Substitutions in a minibinder against a bacterial protein-tyrosine-phosphatase

Target phosphatase: MNVLFVCTLNVARSVAAERMYRGTPGMSVRSAGTSERARRHVSATDVAWADRIVVFEDAHSRYLERTFGADVLARVTDVSVDDEFNARSPDLLAALRDSLVDVLGQPGAASAPD

Starting binder: NNMSESEPVLVIIRKDEEKNTFRIYIAKSDNDAKIFEGPKKEYDEAIRIFMDFVRRKGVDIVKVDEDTYEMSRKDAEEFKKEIEKIYPKR

The predicted pose of the binder on its target:
């Protein structure tokens, strides 16, 4: 299952979510941002690769719909996680874990990123 | 937590091969970042400037990814002041 996490600048929420699920059995993960200024700007290739797309606020869904067409929304889930903290914040990680487990299941034991 | 001087922020220094540029992000969050840009040919110099800053000021950094470092807000603000003299804000 291919999961794409999309936020605005790809520096906090989407990066933290990707790192959380990295190494989960049966899952491949990527992250990207909607802004042209993003660390990694979301591409049509990313969207084609993804089986599921996870976003964090309404603006992300609207960008994807506008850019890639309304059909993409069938694969999009907005988990509504506020943009308050950096990618390593314990509060962000707790919010992500609480919101993502219902959507994606428990992250694997990413105990050995090599 | 309030915006204390010790609150961590991210410094990201990344090349963009397609646009022939590099960027420096000083980011508290996805929607709260300062972004500076320069020509790709100056990327190695920008890395040198960053590493010299870290060494000169004795900055505690944590490497969180190949292009990403974590430091205090106070230290990141001082780095910003050095960078904004050299590279235009985006």
């Amino acid at each position: 299952m291919n999961v794409l996490f999309v936020c605005t600048l790809n520096v906090a929420r989407s990066v933290a979510a990707e790192r959380m699920y990295r190494g989960t059995p049966g899952m491949s993960v990527r992250s990207a941002g909607t802004s042209e200024r993003a660390r990694r700007h979301v591409s049509a290739t990313d969207v084609a690769w993804a089986d599921r797309i996870v976003v964090f606020e309404d603006a992300h869904s609207r960008y994807l719909e506008r850019t890639f067409g309304a059909d993409v929304l069938a694969r999009v889930t907005d988990v509504s996680v506020d943009d308050e903290f950096n990618a390593r914040s314990p509060d962000l990680l707790a919010a992500l874990r609480d919101s993502l487990v219902d959507v994606l299941g428990q992250p694997g034991a990413a105990s050995a990123p090599d | 937590n309030n915006m204390s001087e010790s609150e961590p922020v991210l410094v990201i220094i990344r090349k963009d091969e397609e646009k022939n540029t590099f960027r420096i992000y000083i980011a508290k969050s996805d929607n709260d970042a300062k972004i500076f840009e320069g020509p790709k040919k100056e990327y190695d110099e920008a890395i040198r400037i960053f590493m010299d800053f870290v060494r000169r000021k004795g900055v505690d950094i944590v490497k969180v990814d190949e292009d990403t470092y974590e430091m205090s807000r106070k230290d990141a603000e001082e780095f910003k002041k050095e960078i904004e003299k050299i590279y235009p804000k985006r």

All structures and binding effects here are predicted rather than measured, so they may be mistaken.

So here's the deal with Asp32Ser + Glu70Arg: it is predicted to bind far worse than the starting design, our first reference. Binder Asp32 has no stable contact, but Glu70 forms a salt bridge with target Arg88. Reversing that charge probably turns attraction into repulsion, and the mutant finds no convincing binding position.

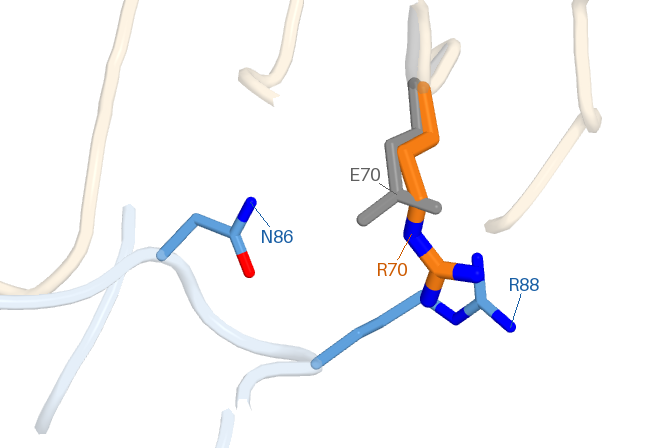
Glu70Arg near target Asn86 and Arg88, with the old side chain gray, the new one orange and target residues blue. In every panel, a dashed line is a polar contact in that particular model; the description keeps to bonds found in a majority of the models.

With Arg23Gln + Asp67Gln installed, the binder is predicted to be superior, and it becomes the reference. Binder Arg23 lay against target Arg37 and hydrogen-bonded to the backbone there and at Glu36, while Asp67 paired with target Arg39. Neither glutamine keeps a lasting contact. Elsewhere, binder Pro8 trades a backbone hydrogen bond for packing against target Asn86 and Arg88, and binder Leu10 replaces Ile12 against target Val11. Removing a positive charge beside an arginine may outweigh the lost bonds.

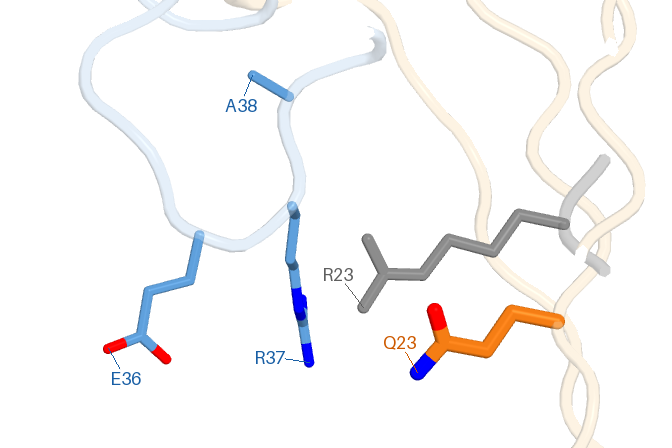
Arg23Gln beside target Glu36, Arg37 and Ala38.

Put simply, Pro8Glu + Asp65Glu makes the modelled binder stick far less tightly. Binder Pro8 rests on target Asn86 and Arg88, and Asp65 pairs with target Arg39. The mutant has no reliable placement. Since position 65 stays acidic, losing proline's compact ring is a plausible cause, though the longer acid could also fit badly.

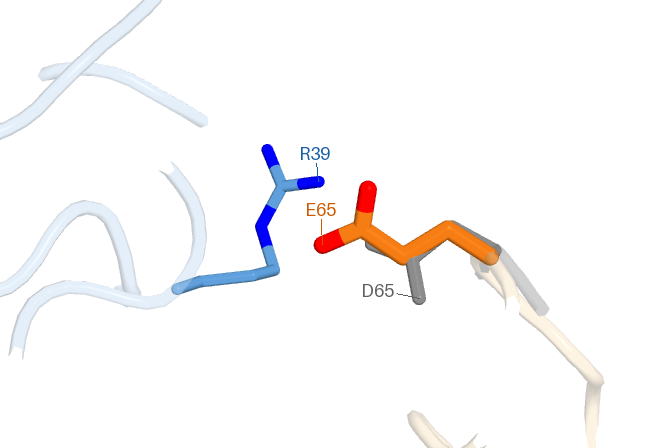
Asp65Glu beside target Arg39.

Here Arg14Gln + Lys28Ala is examined, and predicted binding is greatly diminished. Binder Arg14 hydrogen-bonds to the backbone of target Arg37 and Ala38. Binder Lys28 does likewise with target Glu84 and leans on Asn86. The shorter replacements probably cannot reach these partners, and no clear complex emerges.

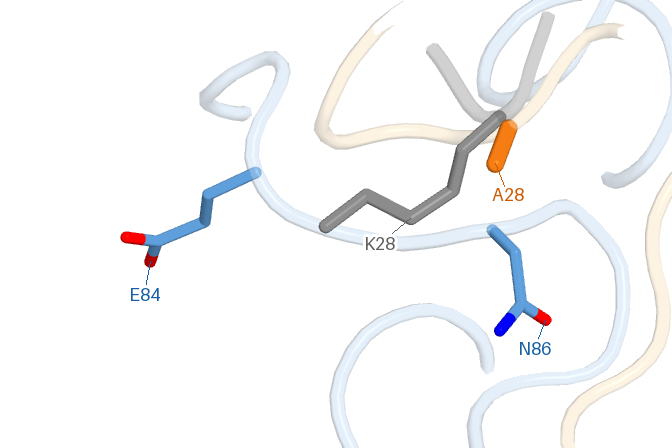
Lys28Ala near target Glu84 and Asn86.

The deal with Glu7Leu + Asp30Thr is that it is expected to bind far worse, with no settled position. Binder Glu7 only grazes target Asn86. Asp30, however, hydrogen-bonds to target Thr8, Leu9 and Asp83 and forms a salt bridge with Arg13. Neutral, branched threonine is unlikely to reproduce that network, making it the stronger suspect.

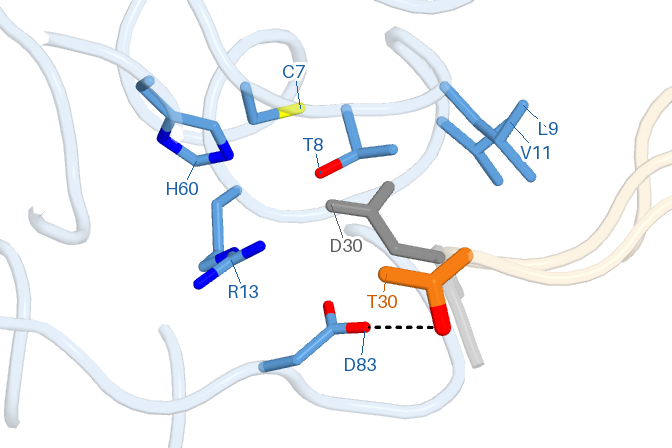
Asp30Thr among target Thr8, Leu9, Arg13 and Asp83.

With Leu10Phe + Tyr25Asp installed, the prediction is a superior binder, and both substitutions join the reference. Binder Leu10 touched only target Val11, whereas the larger phenylalanine also covers Val15 and Arg39. Binder Tyr25 lay against target Arg37, and aspartate now forms a salt bridge with it. Binder Gln23 also settles against that arginine, while Ser29 loses a hydrogen bond to target Asp83. Broader nonpolar packing and better charge matching may both contribute.

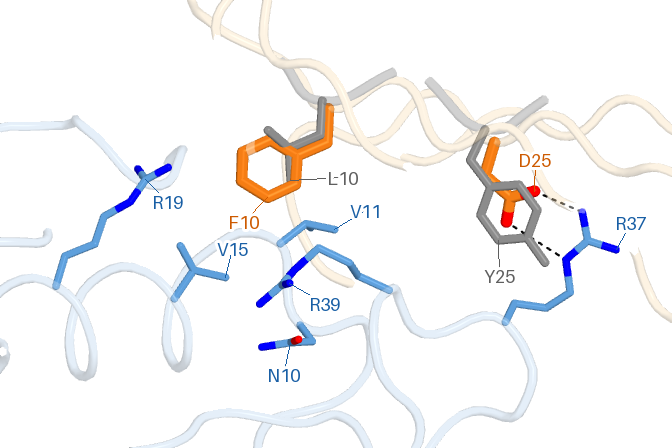
Leu10Phe + Tyr25Asp with target Val11, Val15, Arg37 and Arg39.

Put simply, Asn31Phe + Glu70Gln is predicted to loosen the grip drastically. Binder Asn31 hydrogen-bonds to target Asp83 through both backbone and side chain, and Glu70 now pairs with target Arg19 as well as Arg88. Phenylalanine has no side-chain hydrogen-bond donor and glutamine has no charge, so either could explain the lack of a dependable fit.

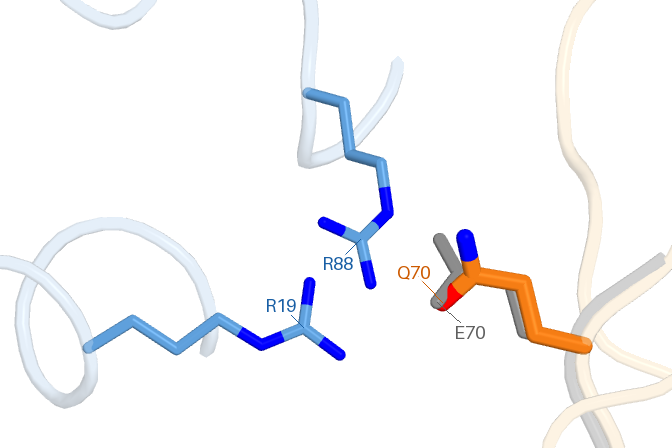
Glu70Gln near target Arg19 and Arg88.

Here we examine Phe10Glu + Arg14Gln, which sharply diminishes computed binding and leaves the placement uncertain. Glutamate puts a charge where binder Phe10 covers target Val11 and Val15, likely a poor trade even with Arg39 nearby. Glutamine again threatens binder Arg14's hydrogen bonds to the target backbone.

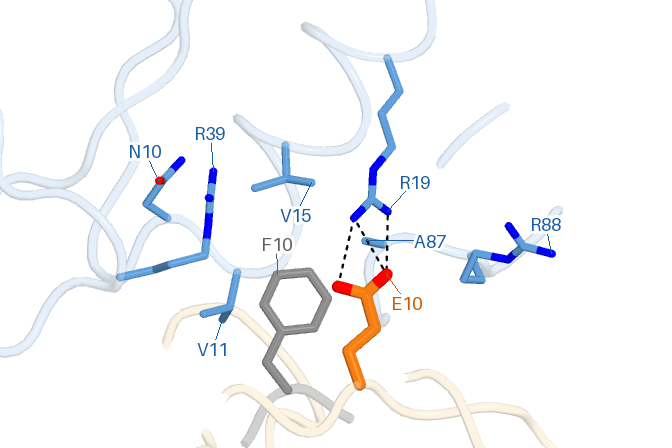
Phe10Glu near target Val11, Val15, Arg19 and Arg39.

So here's the deal with Val64Pro + Glu70Arg: predicted binding is far worse, with no credible arrangement. Binder Val64 sits in a strand against target Arg39, and proline could distort that strand. Arginine at binder position 70 would face target Arg19 and Arg88, replacing salt bridges with like charges.

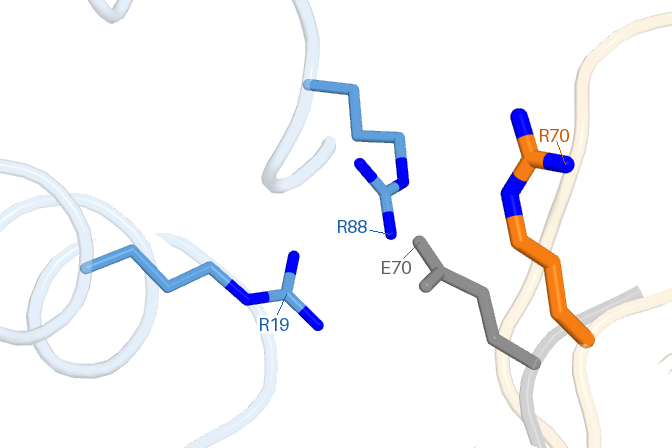
Glu70Arg near target Arg19 and Arg88.

With Glu7Gln + Ile35Thr installed, the binder is expected to be far inferior. Binder position 7 goes from brushing target Asn86 to brushing Ala12 and Leu92. Binder Thr35 keeps isoleucine's contact with target Arg37 and adds a hydrogen bond, and Ser29 regains its bond to target Asp83. However, binder Glu37 loses its salt bridge with target Arg37, and Pro8 leaves target Asn86. These shifts do not clearly explain so large a drop.

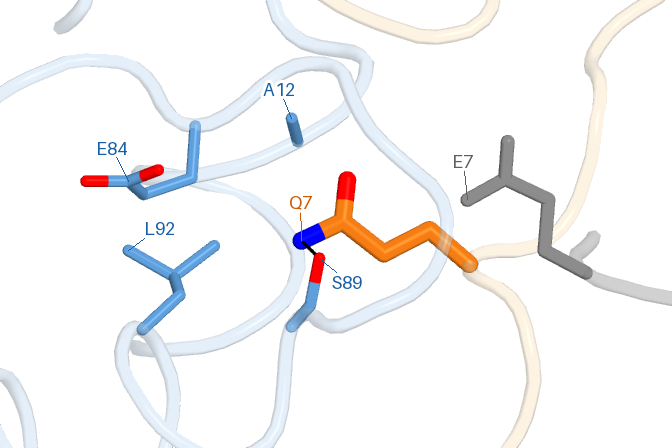
Glu7Gln near target Ala12, Glu84, Ser89 and Leu92.

Put simply, Pro8Lys + Asn31His makes the modelled binder stick much less tightly, with no well-defined position. Lysine replaces binder Pro8 with a flexible positive chain beside target Arg88. Histidine can hydrogen-bond, but its ring may not fit where binder Asn31 meets target Asp83.

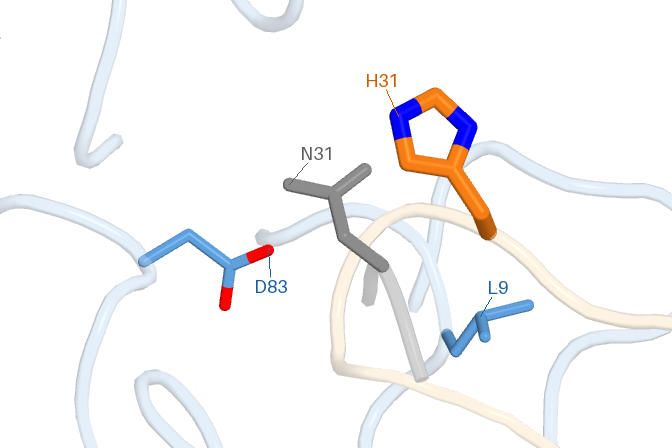
Asn31His near target Leu9 and Asp83.

Here Gln23Trp + Asp30Tyr is examined, and binding is predicted to fall steeply. Tryptophan adds bulk where binder Gln23 meets target Arg37. Tyrosine puts a large neutral ring where binder Asp30 engages target Thr8, Leu9 and Arg13. Crowding and the lost salt bridge could explain why no trustworthy complex appears.

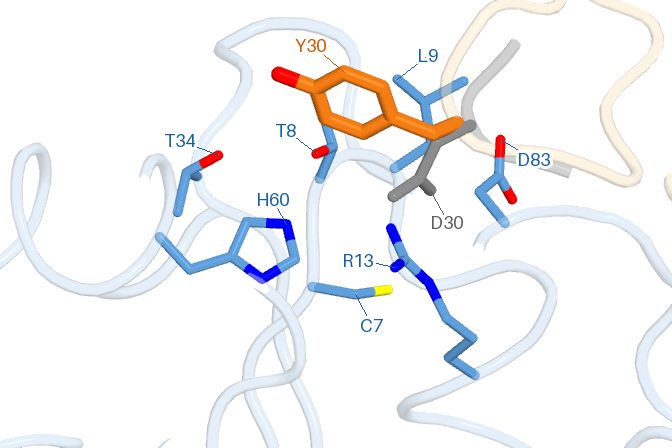
Asp30Tyr among target Thr8, Leu9, Arg13 and Asp83.

The deal with Glu37Thr + Glu70Gln is far worse predicted binding and no convincing fit. Binder Glu37 pairs with target Arg37, and Glu70 with target Arg19 and Arg88. Neutralizing both presumably leaves this arginine-rich surface short of opposing charge.

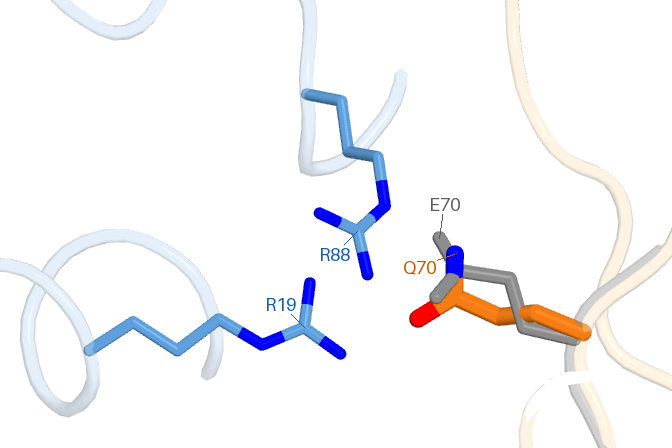
Glu70Gln near target Arg19 and Arg88.

With Met3Leu + Ser29Asn installed, the binder is predicted to be superior and takes over as the reference. Binder position 3 has no persistent contact before or after. Ser29 only skimmed the target, whereas the longer asparagine lies against target Asp83 and hydrogen-bonds to the Phe85 backbone. That makes Asn29 the likelier contributor, although it is not tested alone.

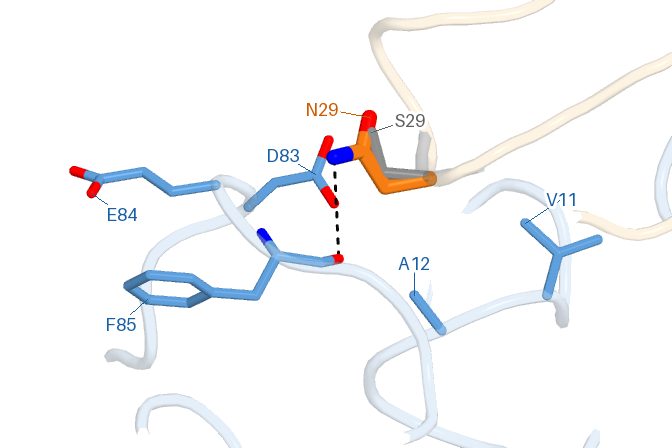
Ser29Asn near target Asp83, Glu84 and Phe85.

Put simply, Ile35Tyr + Val64Glu is expected to stick about as before, so the reference stays. Binder Tyr35 rests on target Arg37 as isoleucine did. Binder Glu64 keeps valine's contact with target Arg39 and adds a salt bridge to Arg19. The contacts do not show why this brings no clear gain.

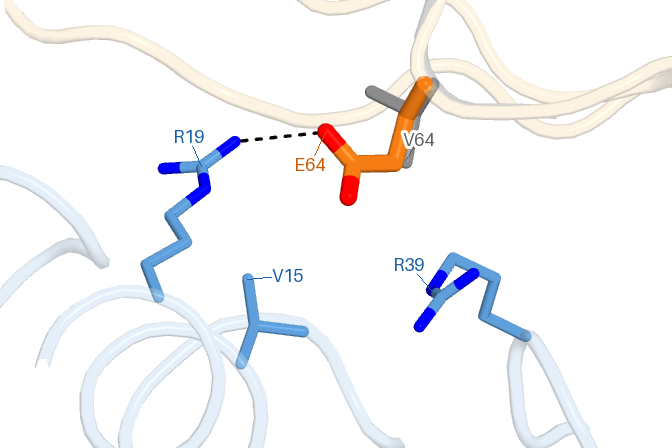
Val64Glu near target Val15, Arg19 and Arg39.

Here we examine Phe10Gly + Asp30Met, which greatly diminishes predicted binding and yields no reliable placement. Glycine strips away the binder ring covering target Val11, Val15 and Arg39. Methionine lacks the carboxylate with which binder Asp30 holds target Thr8 and Arg13. Either loss might be enough.

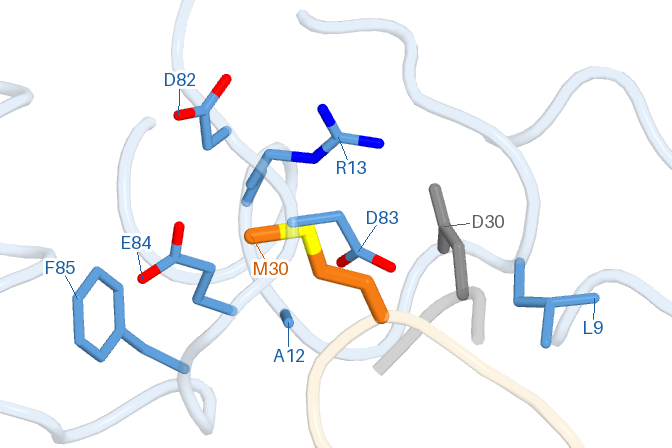
Asp30Met near target Leu9, Arg13 and Asp83.

So here's the deal with Lys28Phe + Asp30Met: it is predicted to bind far worse, again without a clear position. Binder Lys28 lies along target Phe85 and Asn86, where a rigid ring may fit poorly. Methionine again removes binder Asp30's polar network, which seems valuable despite the target's acidic Glu57 and Asp83 nearby.

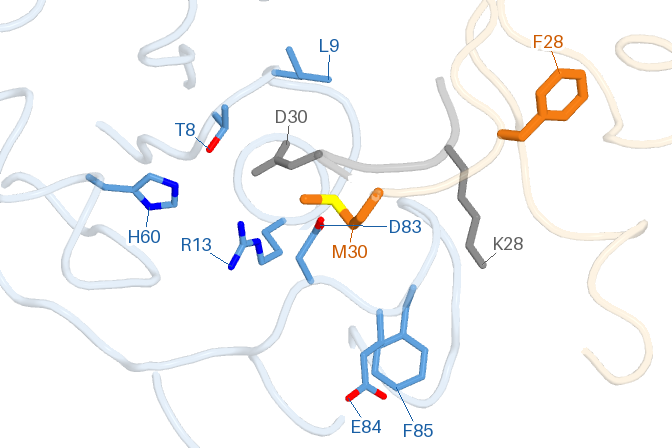
Lys28Phe + Asp30Met near target Thr8, Arg13, Asp83 and Phe85.

The best design carries Met3Leu + Leu10Phe + Arg23Gln + Tyr25Asp + Ser29Asn + Asp67Gln. It is predicted to bind far better than the start, with a confidently modelled interface.

Final binder: NNLSESEPVFVIIRKDEEKNTFQIDIAKNDNDAKIFEGPKKEYDEAIRIFMDFVRRKGVDIVKVDEQTYEMSRKDAEEFKKEIEKIYPKR

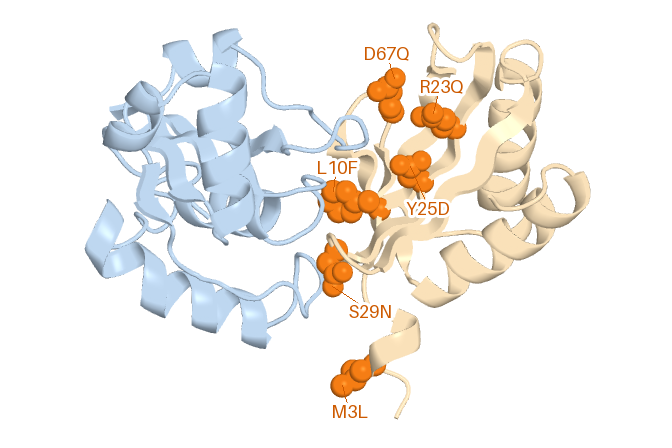
The final complex, with the target pale blue, the binder pale orange and side chains that differ from the start as orange spheres.

The predictions favor acids facing this target's arginines: binder Asp30 at Arg13, Asp25 and Glu37 at Arg37, Asp65 at Arg39, and Glu70 at Arg19 and Arg88. Every mutant replacing Asp30 or Glu70 fares far worse, though each carries a second substitution. Not every salt bridge matters, since the design improves while losing binder Asp67's and gains nothing clear with Glu64's.

They also favor a large nonpolar side chain at binder position 10 over target Val11 and Val15, compact Pro8 against target Asn86 and Arg88, and small amides at binder positions 29 and 31 beside target Asp83. Binder Lys28 and Arg14 look worth keeping, the latter probably for reaching the target backbone. Otherwise, the predictions argue against positive charge facing the arginines, as at binder positions 8, 23 and 70, against shrinking or charging position 10, and against rings at positions 30 and 31.